# Design review: a minibinder against the head-to-tail stopper

The target was the head-to-tail stopper.

Target sequence: MNAADAIAAAWFVWPVSVQRHAGEGPYEPAFDPAVTVLGKITTKRKLVKAADGSEVISEARVSMHVNTLTIPVGSLVTFPPEFGGRTAVVLAEQRHDDGNGLTPNFYSIDLT

Starting binder: SSEDDDIEMFKMLKFIIEALKSMSAEELEEFYAFLKEDSKDQILSATQIILIELLEYQIEKKAENNG

Computed backbone of the complex, before any changes:
Amino acid sequence: MNAADAIAAAWFVWPVSVQRHAGEGPYEPAFDPAVTVLGKITTKRKLVKAADGSEVISEARVSMHVNTLTIPVGSLVTFPPEFGGRTAVVLAEQRHDDGNGLTPNFYSIDLT
Amino acid sequence: SSEDDDIEMFKMLKFIIEALKSMSAEELEEFYAFLKEDSKDQILSATQIILIELLEYQIEKKAENNG
């Protein structure tokens, strides 16, 4: 275990269930099977720019390890019971990887 | 066992403390500013609270040494 792994283990601790958007089926969107990803959950209303350039209000953000596999816009995220257990949709995603080690590198998603 | 869990917690805390001690004052302030923004009025786990408190301590220590 190195220092970055120890810090990430202390900060990204809340389990969220992620179903990555995999495409459009003939009648409904297709999703990958659910996997657990550990993150920091922030419940705060925020104006964000959606993929189509429109402004929308997000209700939550999840920050994760910078090496988290991309969670595309349209993916489903289910919160743990401590945060209401609800399922939300990814509105935007950002990777913060400007490269100097422990901090502030992270991957974040804005959610309904 | 609970003793094994305590040993793993000590190992994790040691790595965190050593990492924070190795960071410049500028790096600590930047990291703290990020974590503080994410923590305002939020539900935090015990380890998240501990990390923030360790950061605050190291920032204070570096300010004393530089003053």

All structures and binding effects described here came from computational prediction, and none was measured.

## The target's N-terminal helix and the nearby strands

The first variant put glutamate in place of Ala19 and alanine in place of Ser39 in the binder. Its predicted interaction with the target suffered greatly. Ala19, in the first helix, had rested against target Ala3, while Ser39 had only grazed target Trp11 and Lys40. The variant could not be placed reliably on the target. A carboxylate may have been ill suited to the small nonpolar contact at Ala3, but neither edit was tested alone. The starting design remained the incumbent, the best so far.

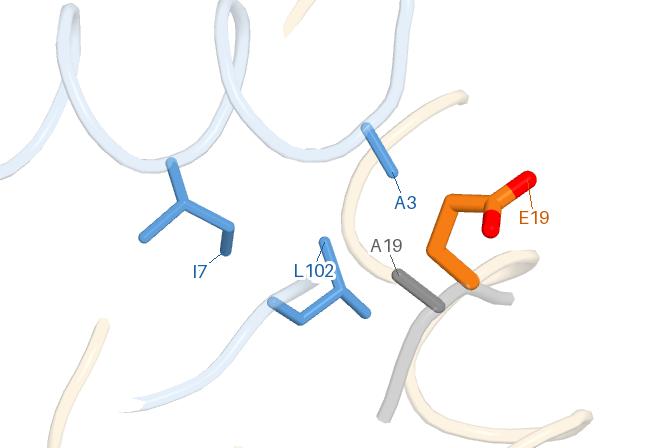
Glutamate in place of binder Ala19, with the old side chain gray, the new one orange, and target Ala3, Ile7 and Leu102 blue. Each close-up shows one of several predicted models, with close polar atoms joined by dashes; the text follows the consensus of the predictions, so the two can differ.

When phenylalanine in place of binder Leu44 was modeled, the complex was strongly destabilized. Leu44, in the loop between the second and third helices, had made only glancing contact with target Trp14 and Lys40, yet the variant had no dependable binding mode. Those light contacts did not explain so large a loss, though the ring may have crowded the loop. The edit was dropped.

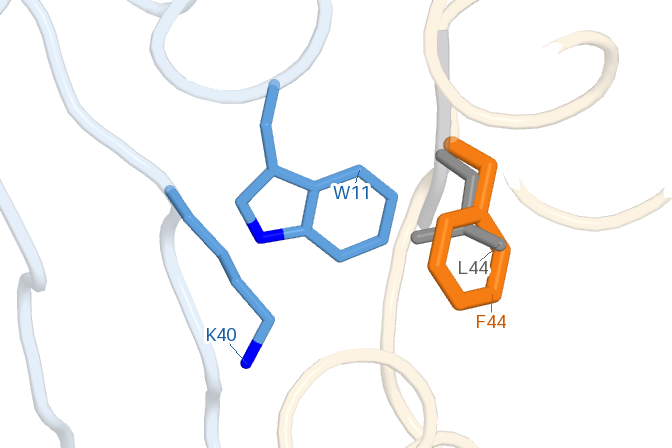
Phenylalanine in place of binder Leu44, near target Trp11 and Lys40.

The next variant combined phenylalanine in place of binder Leu35, tryptophan in place of Thr47 and aspartate in place of Glu60. Predicted affinity improved over the incumbent. Leu35 had lain against target Trp11, and Phe35 reached target Ile7 and Pro104 as well. Trp47 stayed against target Ala10 but gave up threonine's hydrogen bond to that residue's backbone. Position 60 made no lasting contact in either form.

Nearby, binder Ile16 shifted from target Ile7 to Ala10, Met23 moved from target Leu102 to Ile7, and Leu20 also met Ile7. Fuller coverage of this nonpolar surface plausibly explained the gain, although no edit could be credited individually. All three were carried forward.

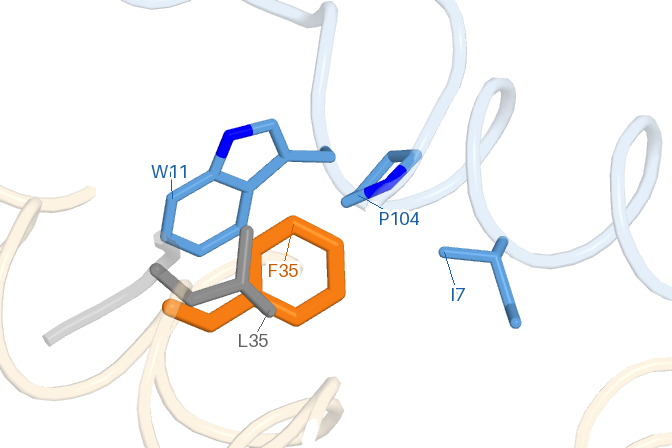
Phenylalanine in place of binder Leu35, with target Ile7, Trp11 and Pro104.

With glutamate in place of binder Gln42, the predicted binding outlook was negative. This loop residue kept its contact with target Thr42 and its hydrogen bonds to the backbone and side chain of Thr43. However, it no longer packed against Thr43, and binder Asp38 lost contact with target Trp11. A neutral amide probably cost less to desolvate beside these threonines than a carboxylate did. Gln42 stayed.

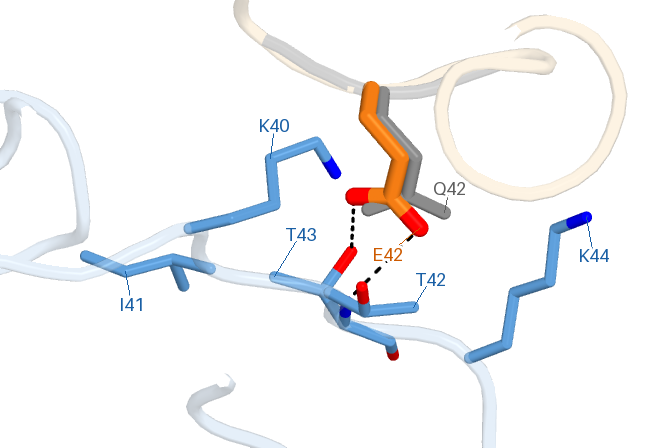
Glutamate in place of binder Gln42, beside the target strand from Lys40 to Lys44.

Glutamate in place of binder Ile16, alanine in place of Asp38 and leucine in place of Ile43 came together. Computed binding decreased sharply. Ile16 had covered target Ala6 and Ala10, and Ile43 had met target Phe83. Asp38 had touched target Trp11 and held Lys40 through a salt bridge and a backbone hydrogen bond. No trustworthy complex emerged. Charge on a nonpolar patch and removal of the salt bridge were both plausible causes, and none of the edits was kept.

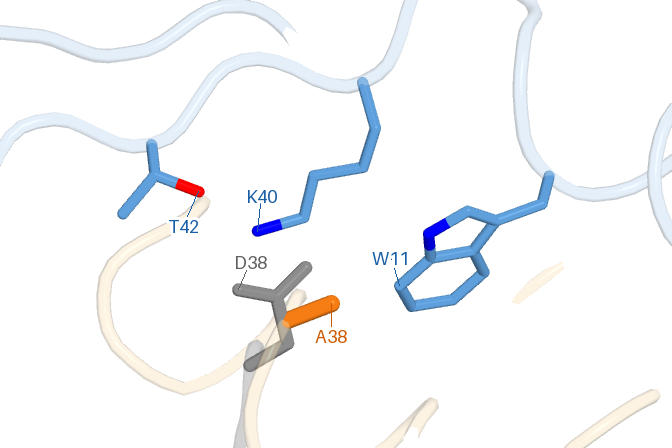
Alanine in place of binder Asp38, laid onto the incumbent's pose, with target Trp11, Lys40 and Thr42.

## The target's Gly101 loop and Thr43 strand

Lysine in place of Glu27 altered the binder's second helix. The modeled interaction suffered. Glu27 had only brushed target Gly101, whereas the lysine hydrogen-bonded to its backbone. Elsewhere, though, binder Ile16, Met23 and Glu30 lost their respective contacts with target Ala10, Ile7 and Leu102. The new bond apparently did not repay the lost packing, and the incumbent stood.

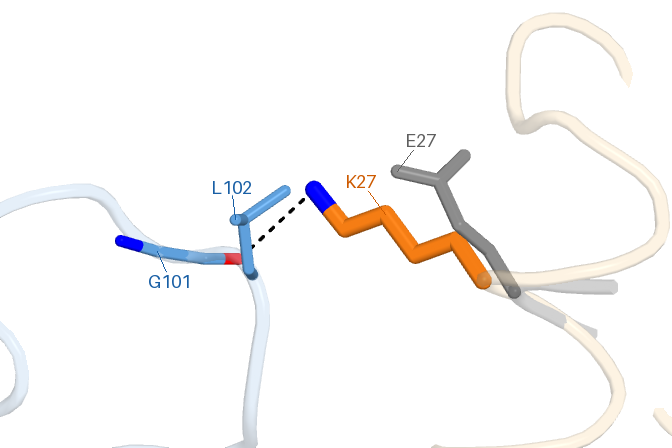
Lysine in place of binder Glu27, near target Gly101 and Leu102.

When glutamine in place of binder Glu27 was modeled, the complex was stabilized. Gln27 settled against target Leu102, a contact that binder Glu30 gave up, and binder Met12 gained contact with target Ala10. Since lysine had also removed the negative charge, the comparison suggested that this largely nonpolar loop preferred an uncharged neighbor. Gln27 joined the incumbent.

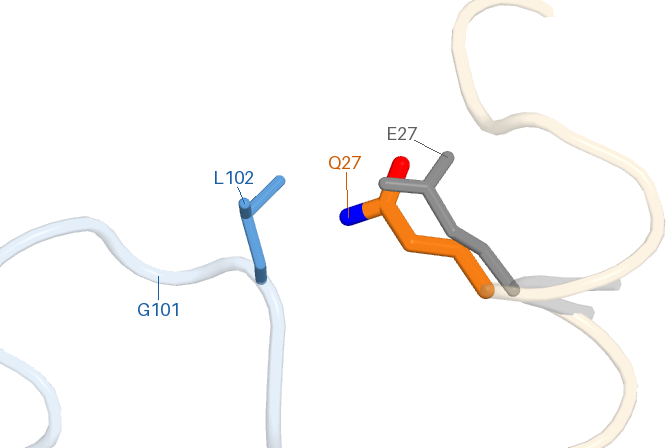
Glutamine in place of binder Glu27, near target Gly101 and Leu102.

Glutamate in place of binder Gln42 was then tried on this new background. Predicted affinity declined from the incumbent. Both side chains touched target Thr42 and made the same hydrogen bonds to Thr43, so the local contacts did not explain the result. Farther off, binder Ile16 left target Ala10, and binder Asp38 lost its salt bridge to target Lys40. The added charge may have unsettled the region around Asp38 on both occasions. Glutamine was retained.

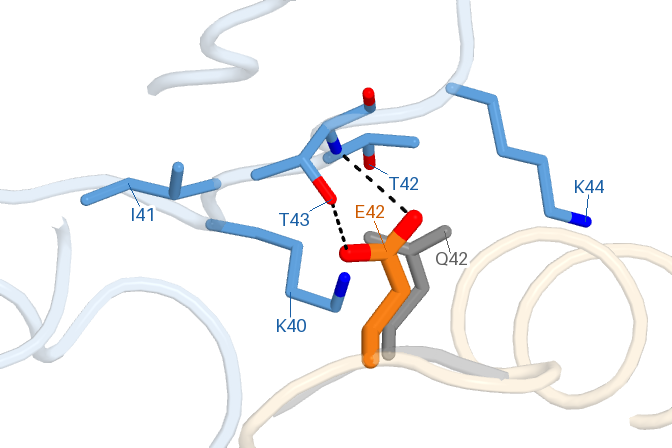
Glutamate in place of binder Gln42, with target Lys40, Thr42, Thr43 and Lys44.

## The surface around target Trp11

For methionine in place of Gln48, in the binder's third helix, the computed binding outlook was strongly negative. Gln48 had nestled against target Trp11 and Val13 while hydrogen-bonding to the Trp11 backbone and to Trp14. The variant found no convincing position and was dropped. Methionine offered similar length without the amide, which suggested that the hydrogen bonds mattered more than nonpolar bulk here.

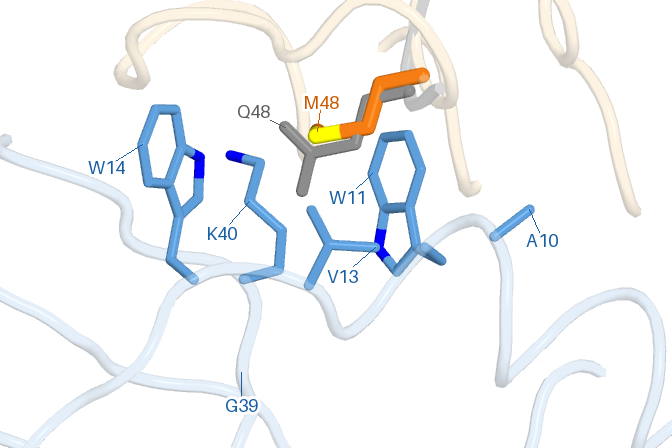
Methionine in place of binder Gln48, laid onto the incumbent's pose, with target Trp11, Val13 and Trp14.

Arginine in place of binder Gln27 was paired with leucine in place of Gln48. Predicted binding fell steeply, and the bound arrangement became uncertain. Leucine could not reproduce the amide's hydrogen bonds to target Trp11 and Trp14, while arginine put a positive charge where Gln27 had met target Leu102. Earlier single edits made both changes suspect, and neither was kept.

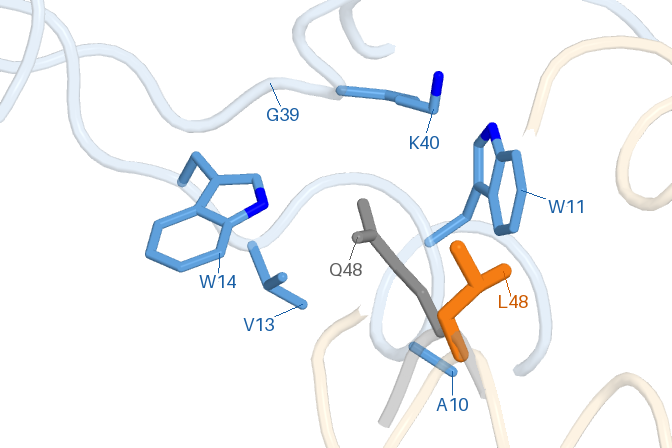
Leucine in place of binder Gln48, laid onto the incumbent's pose, with target Trp11, Val13 and Trp14.

Another variant carried lysine in place of binder Glu30, proline in place of Phe35 and phenylalanine in place of Leu51. Its predicted interaction suffered badly. In the incumbent, Glu30 had touched target Thr103, Phe35 had covered target Ile7 and Trp11, and Leu51 had sat against target Ala10 and Trp11. No reliable structure showed what replaced these contacts. Proline could have disrupted the second helix, and the ring at 51 could have crowded Trp11. The incumbent was unchanged.

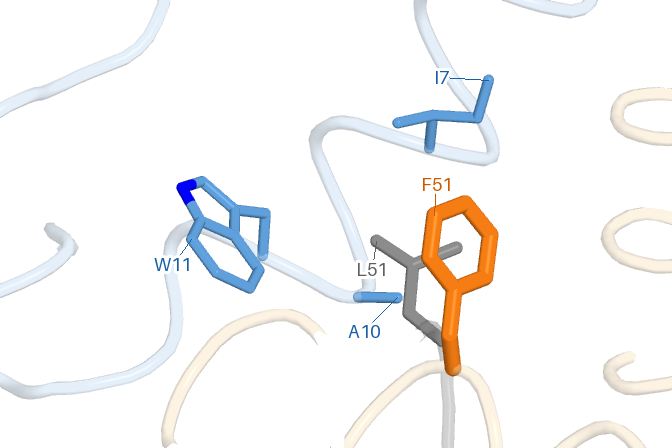
Phenylalanine in place of binder Leu51, laid onto the incumbent's pose, with target Ile7, Ala10 and Trp11.

When alanine in place of binder Phe31, asparagine in place of Asp38 and methionine in place of Leu44 were modeled together, the complex was severely destabilized and its geometry left in doubt. Phe31 had spanned target Ile7, Thr103 and Pro104, a reach that alanine lacked. Asparagine could not preserve the salt bridge to target Lys40, and Leu44, lightly touching target Trp14 and Lys40, had already appeared sensitive. Any of the edits might have contributed, and all were discarded.

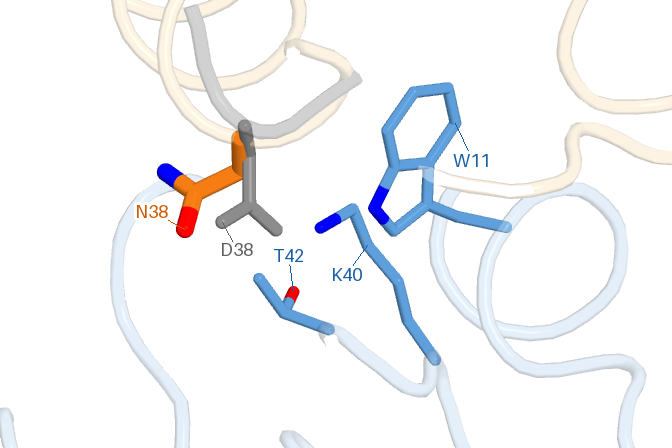
Asparagine in place of binder Asp38, with target Trp11, Lys40 and Thr42.

Leucine in place of binder Ala19 accompanied serine in place of Gln48. Expected affinity dropped far below the incumbent's, with no well-defined complex. Serine was probably too short to bridge target Trp11 and Trp14 as glutamine had, and leucine may have been too bulky opposite target Ala3. Because replacing Gln48 alone had already been costly, this variant said little about position 19. It was not carried forward.

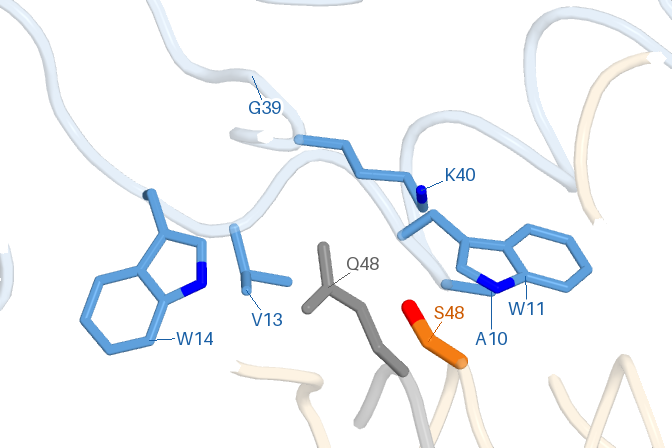
Serine in place of binder Gln48, with target Trp11, Val13 and Trp14.

## The binder's Gln42 to Ser45 loop and its flanking helices

With phenylalanine in place of binder Ile43, the predicted binding outlook was markedly negative. Isoleucine had contacted target Phe83, and the ring kept that contact while also reaching target Trp14 and Glu82. The broader footprint did not account for the loss. Fitting a larger side chain may have strained the loop, and Ile43 stayed.

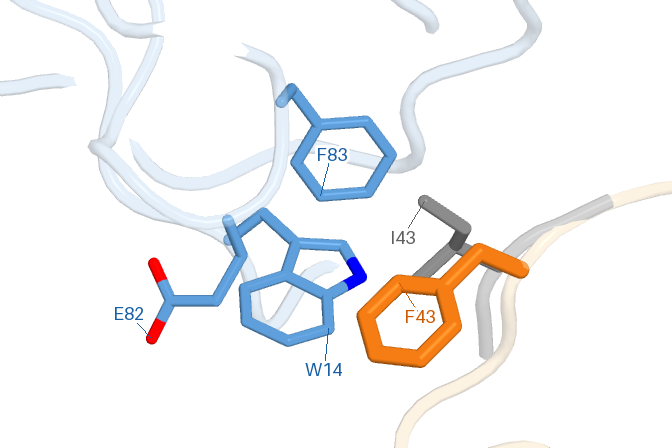
Phenylalanine in place of binder Ile43, with target Trp14, Glu82 and Phe83.

Methionine in place of binder Phe35, histidine in place of Gln42 and alanine in place of Trp47 followed. Computed binding decreased greatly, and the binder's placement could not be trusted. The edits removed the rings that had covered target Ile7, Trp11 and Ala10, along with the glutamine that had hydrogen-bonded to target Thr43. Both nonpolar and polar contacts probably weakened, in unknown proportions. The incumbent stood.

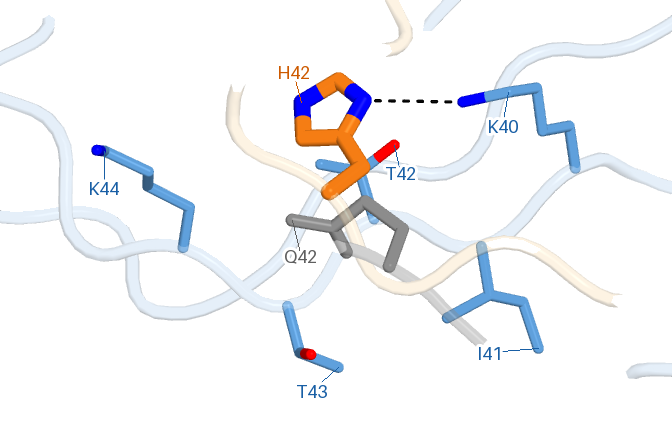
Histidine in place of binder Gln42, beside the target strand from Lys40 to Lys44.

Leucine in place of binder Phe35, a return to the starting residue, came with isoleucine in place of Leu44. The modeled interaction suffered heavily, leaving no clear binding mode. Phe35 had reached both target Ile7 and Trp11, whereas leucine had earlier reached only Trp11. Since the starting design had formed an interface with Leu35, a beta-branched residue at 44, near target Trp14 and Lys40, may have added to the damage. Neither edit was kept.

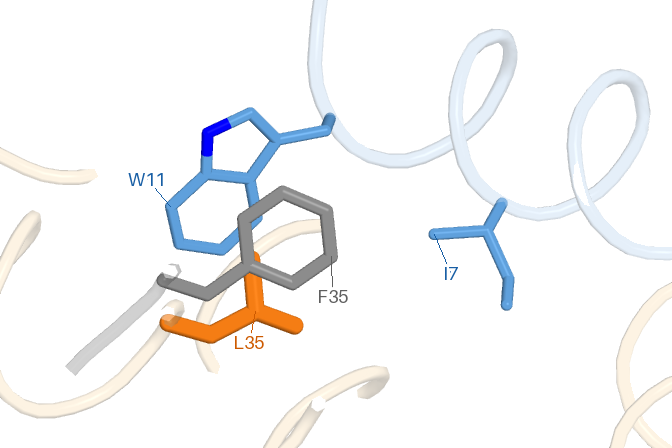
Leucine in place of binder Phe35, with target Ile7 and Trp11.

When arginine in place of binder Gln48 was modeled, the complex was greatly destabilized, and no credible arrangement resulted. Arginine could donate hydrogen bonds, but its longer, charged side chain probably fitted poorly where glutamine had lain among target Trp11, Val13 and Trp14. Together with the other replacements, this pointed to a need for both glutamine's size and its neutral amide. Gln48 remained.

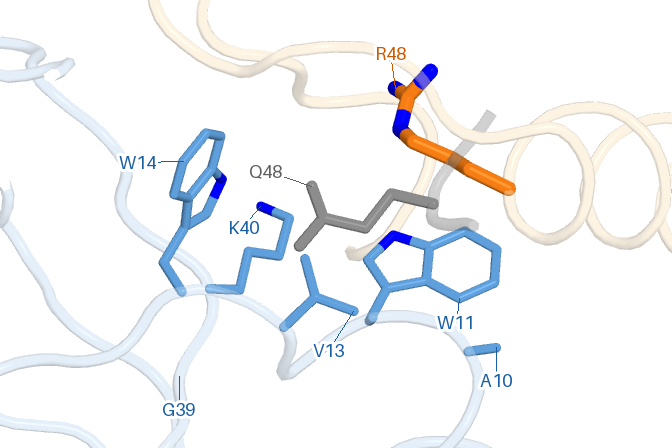
Arginine in place of binder Gln48, with target Trp11, Val13 and Trp14.

## The target loop from Leu102 to Pro104

Asparagine in place of binder Glu30 was combined with histidine in place of Phe31. Predicted affinity improved over the incumbent. Asn30 kept the contact with target Thr103 and added a hydrogen bond to the backbone of Leu102. His31 stayed against target Thr103 and Pro104 but did not reach Ile7 as phenylalanine had. Binder Glu26 gained contact with target Leu102, and binder Phe35 with target Pro104. A neutral amide and a smaller, more polar ring may have let the second helix fit this loop more closely. Their contributions were not separated, and both were carried forward.

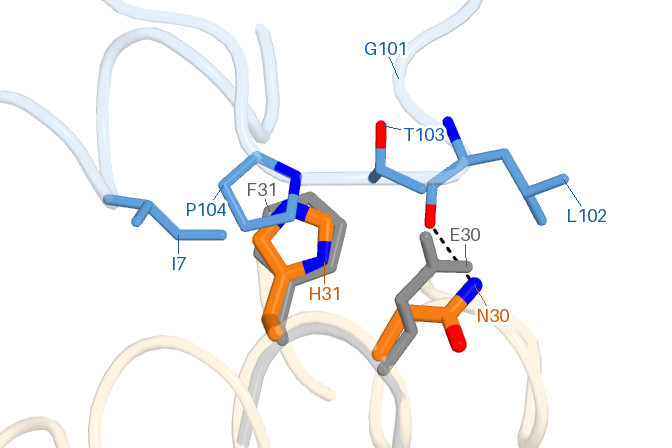
Histidine in place of binder Phe31 and asparagine in place of Glu30, with target Ile7 and Gly101 to Pro104.

## The interface as a whole

That variant was the best overall, with a confidently modeled interface and far better predicted binding than the start. It carried Gln27, Asn30, His31, Phe35, Trp47 and Asp60.

Final binder: SSEDDDIEMFKMLKFIIEALKSMSAEQLENHYAFFKEDSKDQILSAWQIILIELLEYQIDKKAENNG

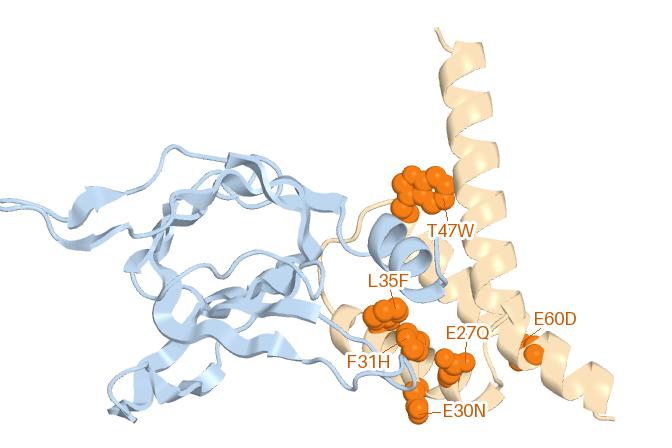
The final complex, with the target pale blue, the binder pale orange and side chains that differ from the start as orange spheres.

The predictions favored a nonpolar face over the target's N-terminal helix, from Ala3 to Trp11. Binder Met12, Ile16, Ala19, Leu20, Met23, Phe35, Trp47, Leu51 and Ile52 supplied it, although the support for aromatic residues at 35 and 47 came only from combined edits.

Beside that face, they favored well-matched polar groups. The clearest was glutamine at binder position 48, hydrogen-bonded to target Trp11 and Trp14. Glutamine was also preferred to glutamate at 42, against target Thr43. Binder Asp38 paired with target Lys40, though it was never edited alone. Along the target loop from Gly101 to Pro104, the favored combination was neutral amides at binder positions 27 and 30 with histidine at 31.

On the same evidence, a binder should avoid losing the amide at 48, placing a charge at 27 or an acid at 42, and putting phenylalanine in place of Ile43 or Leu44. Less directly, the predictions argued against acids at 16 and 19 and proline in the second helix. An added contact was not enough by itself: the favored designs extended their packing while keeping the hydrogen bonds at target Trp11, Lys40 and Thr43.